User: How can a small protein grip a site that mixes exposed hydrophobic side chains with charges of both signs? The target is a bacterial class IV adenylate cyclase.

Target: MPSNIEIKAKINNLKKLQILAEKISDTSCEIQYQKDIFYQSKKGRLKLRIINSEIGNLISYFRPDTKKAKQSNYKIFKTENPNSLQGILSESLEEIVTVKKKRLIYLVGQTRIHLDEVENLGNFMEIEVVLKPNQDSQEGHKIAKDLMEKLEIKSEDLISCAYADLILKKK

Starting minibinder: VEYFALVFVYDEDGNRLAAQLINFDDSFSFSFDADAGTDVRVEIYVYLNFDDDDDYPDEEYYEFWVFTVSDDTDVEFTIQ

Expert: It has to cover greasy patches while leaving nearby charges with partners or water. Here the binder's strands lie against target Val130 and Lys132, while an aspartate-rich loop reaches target Lys47 and Arg49. All structures and binding changes here are computed predictions, not measurements.

User: What do the swaps D51N and D55L do?

Expert: Predicted binding is about unchanged, so the start remains the current lead. Position 51 trades its salt bridge with target Lys47 for a backbone hydrogen bond to Arg49. Leu55 packs against target Ile59, Tyr61 and Tyr74, perhaps offsetting that loss.

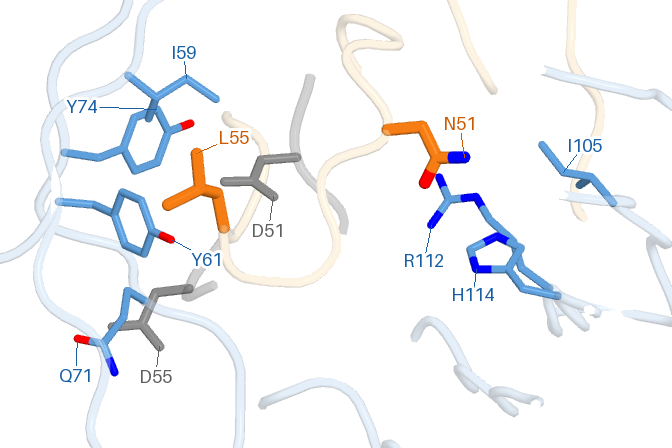
D51N and D55L near target Ile59, Tyr61 and Tyr74, with old side chains gray, new ones orange and target residues blue. These views use one predicted model apiece and draw its polar contacts as dashes; the discussion ignores those that don't recur across predictions.

User: And L21M with D53S?

Expert: The predicted loss is large, with no reliable pose. In the lead, strand residue Leu21 nestles among target Leu107, Gln110, Arg112 and Val130, its backbone hydrogen-bonded to Gly109. Flexible methionine may fit less well, though Asp53 changes too.

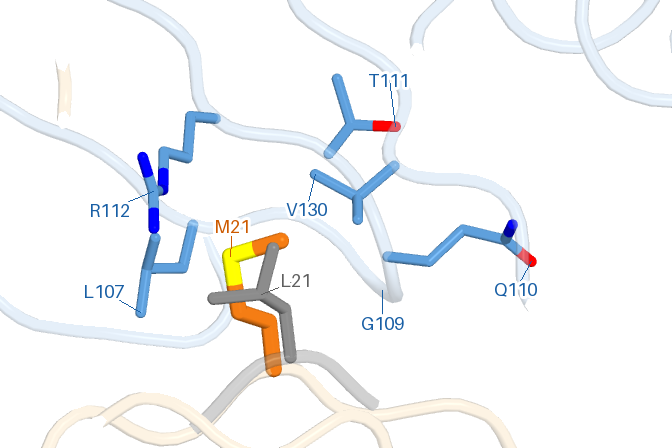
L21M beside target Leu107, Arg112 and Val130.

User: What about D53S with D55L?

Expert: This candidate is predicted to bind better and becomes the current lead. Asp53 paired with target Arg49 but sat near acidic Asp36 and Glu126, a repulsion serine probably relieves. Leu55 covers target Ile59, Tyr74 and Ile76, where aspartate offered little. Either swap could contribute.

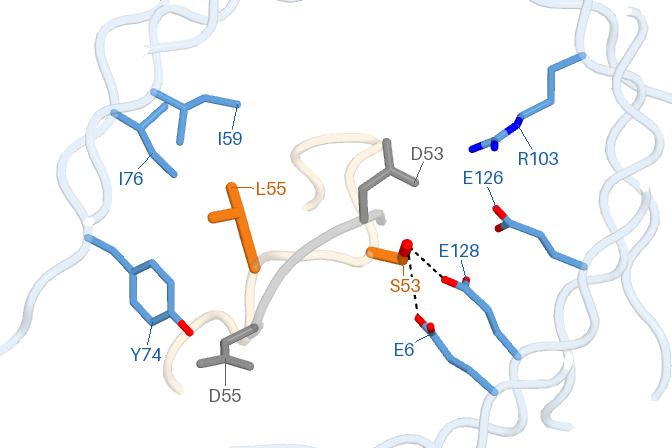
D53S and D55L with target Glu126, Ile59, Tyr74 and Ile76.

User: L21Y and L55A?

Expert: They are predicted to destabilize the complex greatly, and the pose is uncertain. Tyrosine may crowd Leu21's niche, while alanine is probably too short to cover target Ile59 and Tyr74.

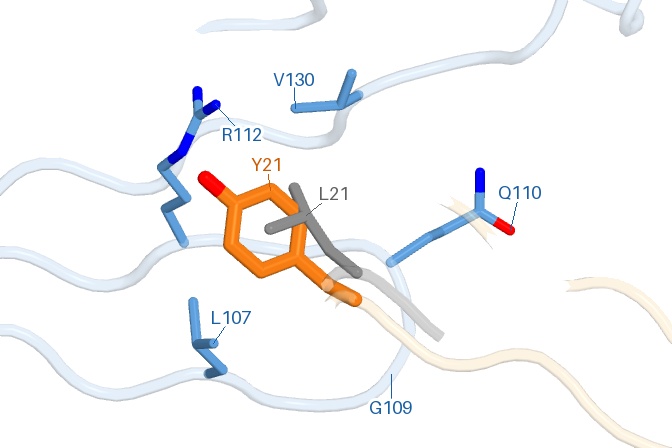
L21Y overlaid on the earlier pose, near target Leu107 and Val130.

User: F8R with L21A?

Expert: Predicted binding is far worse, without a dependable pose. Strand residue Phe8 lies against target Gln110, Lys132 and Gln135. Arginine would bring positive charge near that lysine, and Ala21 would offer less hydrophobic surface.

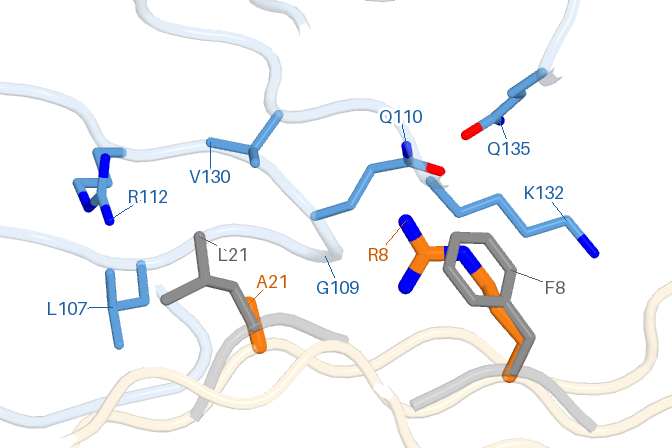
F8R and L21A overlaid on the earlier pose, near target Lys132 and Leu107.

User: How about L21Q and S53D?

Expert: The pair brings a large predicted loss. Of Leu21's packing partners, polar Gln21 keeps only target Leu107, and the backbone bond to Gly109 disappears. Asp53 merely grazes target Glu6, without recovering its salt bridge.

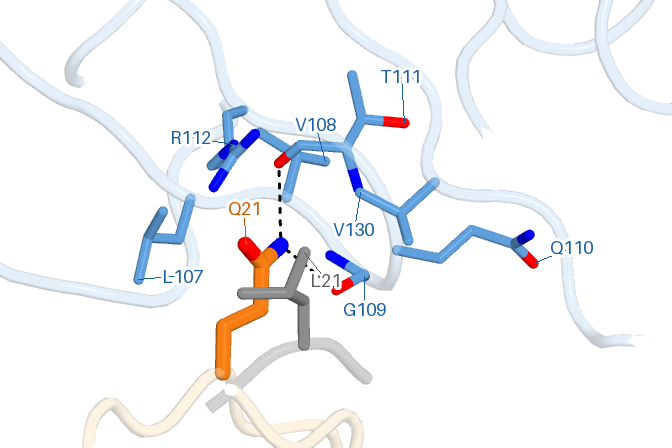
L21Q near target Leu107 and Gly109.

User: A19V and P57Y?

Expert: This candidate is predicted to bind worse. Val19 gains packing against target Gln110, while Tyr57 only brushes Ser3 and Arg112. The contacts don't explain the loss, though removing proline could loosen the binder's loop.

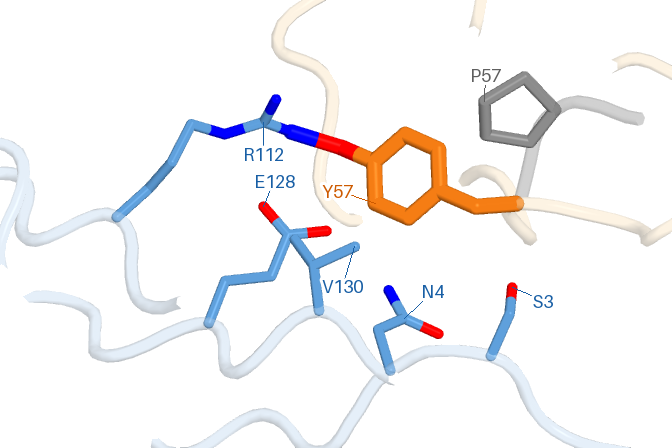
P57Y near target Ser3 and Arg112, with the old binder overlaid on the new pose.

User: F8S with A19Q?

Expert: A large loss is predicted, and the binder shifts. Ser8 hardly reaches target Lys132, giving up the ring's broad contact. Gln19 packs against target Gln110, but Leu21 leaves target Arg112.

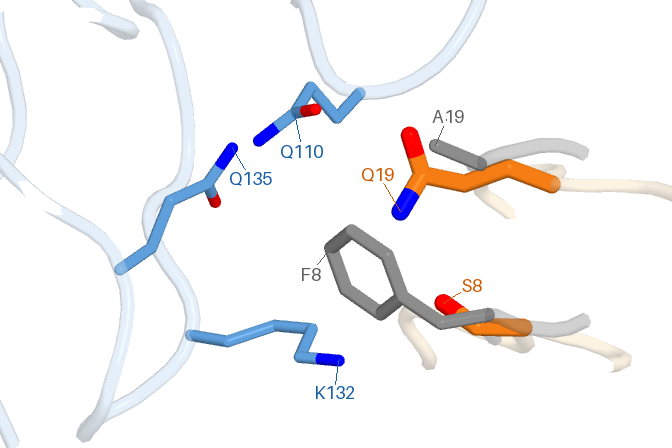
F8S and A19Q near target Gln110, Lys132 and Gln135.

User: L6K and Q20Y?

Expert: The complex is predicted to be strongly destabilized, with no trustworthy pose. Leu6, on the first strand, rests against target Val130 and Lys132, where another lysine could be repelled. Gln20 had little contact to lose.

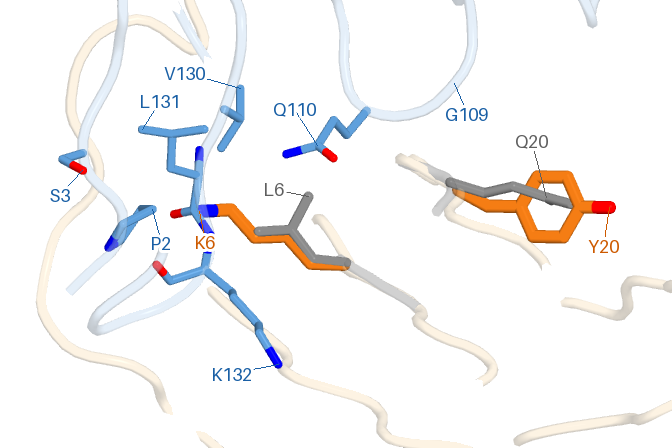
L6K and Q20Y overlaid on the earlier pose, near target Val130, Lys132 and Gln110.

User: R16Q with D51L?

Expert: There is no clear predicted change, and the lead stays. Gln16 gives up the salt bridge to target Glu139. Leu51 loses a hydrogen bond to target Gln32 but keeps the backbone bond to Arg49 and packing against Ile51. Both lost interactions look dispensable, perhaps because water can replace them.

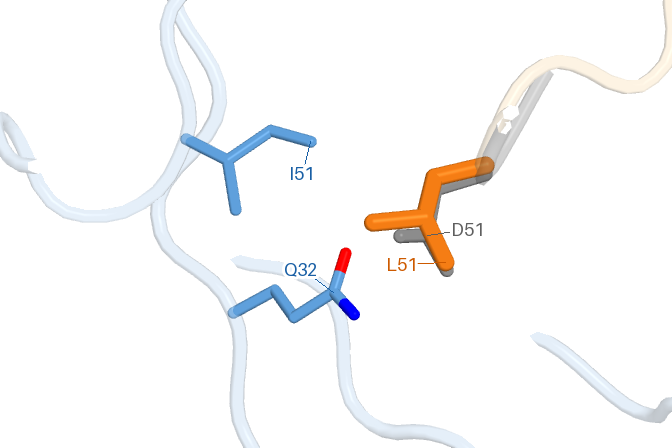
D51L beside target Gln32 and Ile51.

User: F4G and L6D?

Expert: They are predicted to bind much worse, and placement is unreliable. Phe4 only skims target Arg112 and Val130, but glycine could weaken the binder's strand. Asp6 would put charge where leucine covers target Val130.

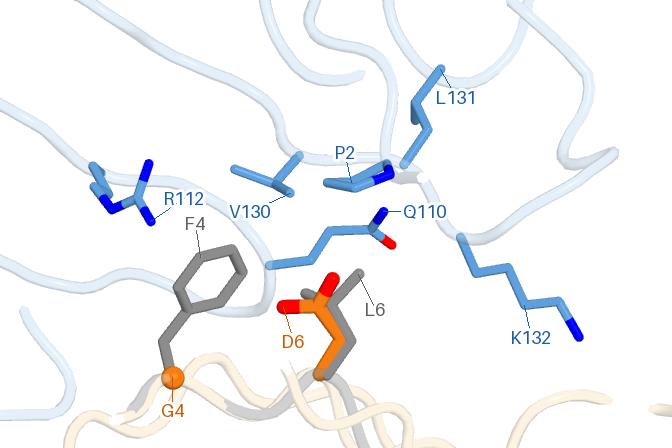
F4G and L6D overlaid on the earlier pose, near target Arg112 and Val130.

User: E43K with E59S?

Expert: The predicted loss is severe, with the pose in doubt. Strand residue Glu43 forms a salt bridge with target Lys132, so reversing its charge plausibly turns attraction into repulsion. Glu59 only grazes target Pro133.

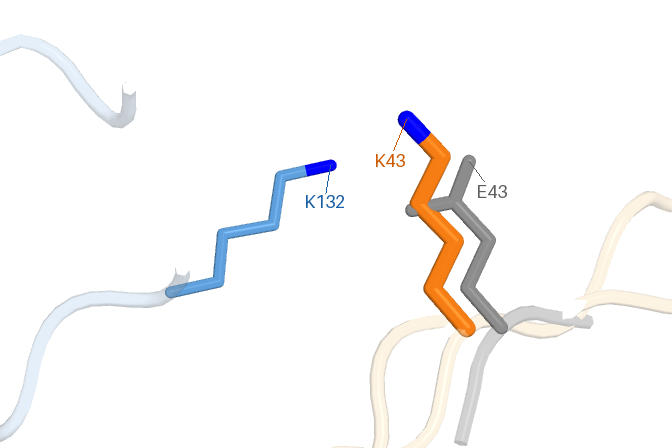
E43K overlaid on the earlier pose, beside target Lys132.

User: F50M and D51L?

Expert: Together they are predicted to destabilize the complex sharply. The binder shifts, and position 50 loses its packing on target Ile76 and backbone bond to Asn57. Leu51 takes over that Ile76 contact. D51L was tolerated alongside R16Q, which casts suspicion on losing the ring.

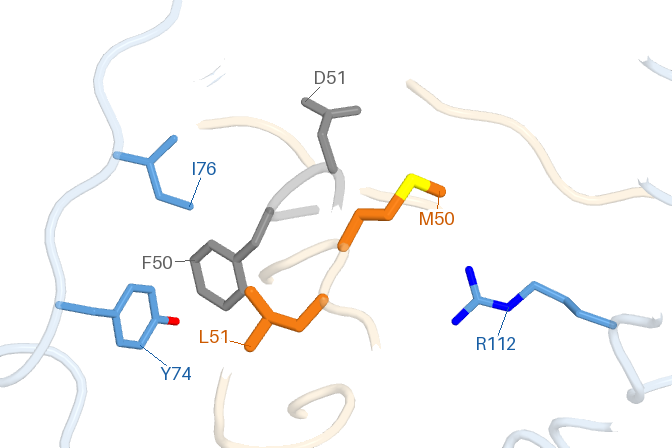
F50M and D51L near target Tyr74, Ile76 and Arg112, with the old binder overlaid on the new pose.

User: L6E and L21H?

Expert: Predicted binding falls steeply, and no convincing pose emerges. Both leucines flank target Val130, and their polar replacements would probably be costly to shield from water.

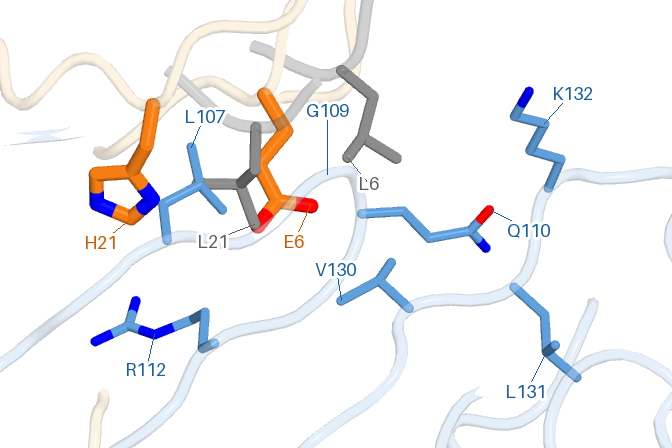
L6E and L21H overlaid on the earlier pose, around target Val130.

User: F50Y with E59L?

Expert: This is a predicted gain, and both swaps enter the current lead. Tyr50 keeps the backbone bond to target Asn57 and packing on Ile76, and adds contact with Tyr74. Leu59 makes no lasting target contact. The added aromatic packing is a plausible cause, though removing Glu59's charge may also matter.

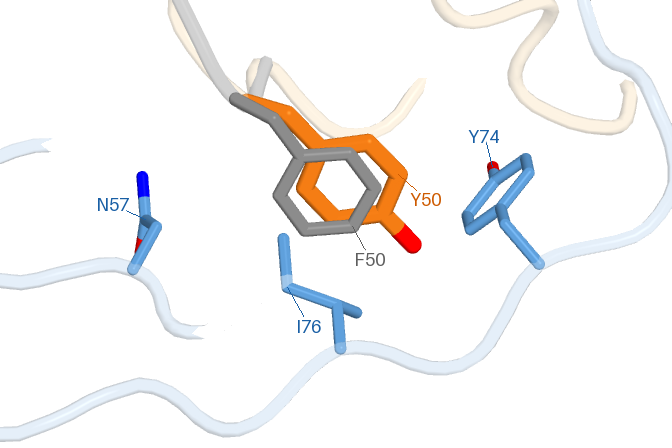
F50Y with target Asn57, Tyr74 and Ile76.

User: N23Y and D26N?

Expert: Predicted binding holds level, so neither is kept. Tyr23 packs on target Leu107 and hydrogen-bonds to Arg112, where asparagine made only glancing contact. Position 26 stays off the interface. Extra contacts need not bring a gain.

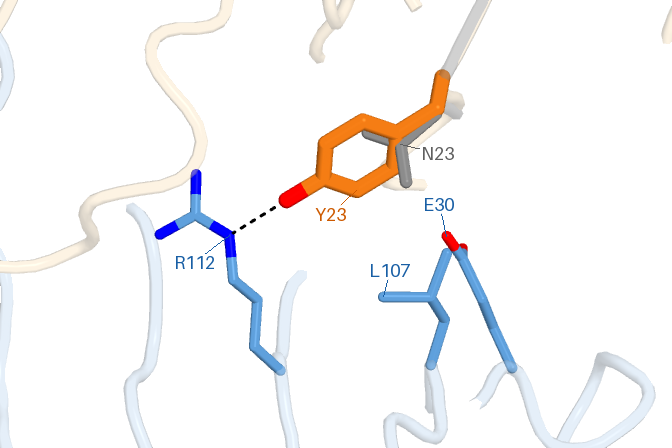
N23Y near target Glu30, Leu107 and Arg112.

User: F8Y with A19V?

Expert: The candidate is predicted to bind worse. Tyr8 still packs on target Lys132 but replaces packing on Gln110 and Gln135 with hydrogen bonds. Val19 touches target Gln110, as alanine does in the lead, and Leu21 loses target Leu107. Both candidates carrying A19V decline, though neither isolates it.

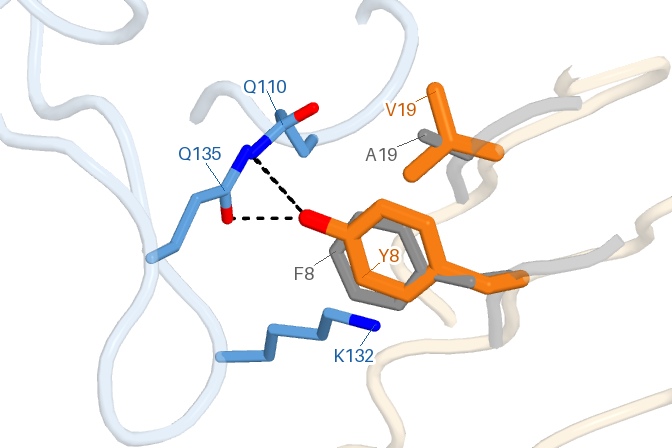
F8Y and A19V near target Gln110, Lys132 and Gln135.

User: Which design comes out best, and what does this target want?

Expert: The best carries F50Y, D53S, D55L and E59L. It is predicted to bind far better than the start, with a confidently modelled interface.

Final design: VEYFALVFVYDEDGNRLAAQLINFDDSFSFSFDADAGTDVRVEIYVYLNYDDSDLYPDLEYYEFWVFTVSDDTDVEFTIQ

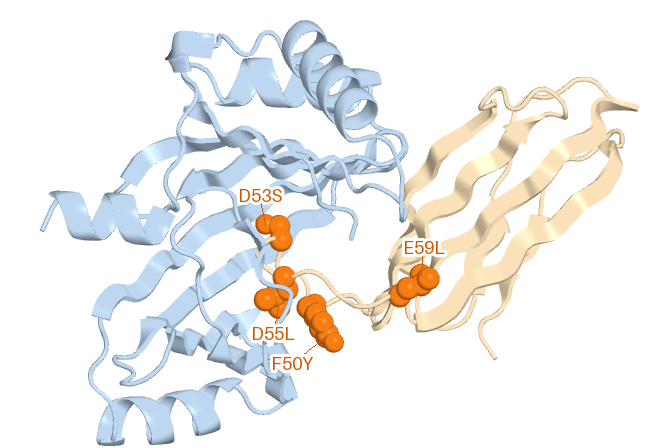
The final complex, with the target pale blue, the binder pale orange and side chains changed from the start as orange spheres.

The predictions favor hydrophobic strand residues around target Val130 and Lys132: leucines at binder positions 6 and 21, and phenylalanine at 8. Every candidate altering these loses, although each carries a second swap. Binder Glu43 supplies a complementary charge for target Lys132.

In the binder's loop, they favor an aromatic ring at 50 and leucine at 55 over the target's Ile59, Tyr74 and Ile76 patch, with small, neutral serine at 53. Binder Asp52 and Asp54 pair with target Lys47, though neither is varied. Binder positions 16, 23, 26 and 51 appear more forgiving.

The changes to avoid, by these predictions, are polar or charged replacements for the strand leucines, reshaping Leu21, removing the rings at 8 or 50, and placing positive charge beside target Lys132.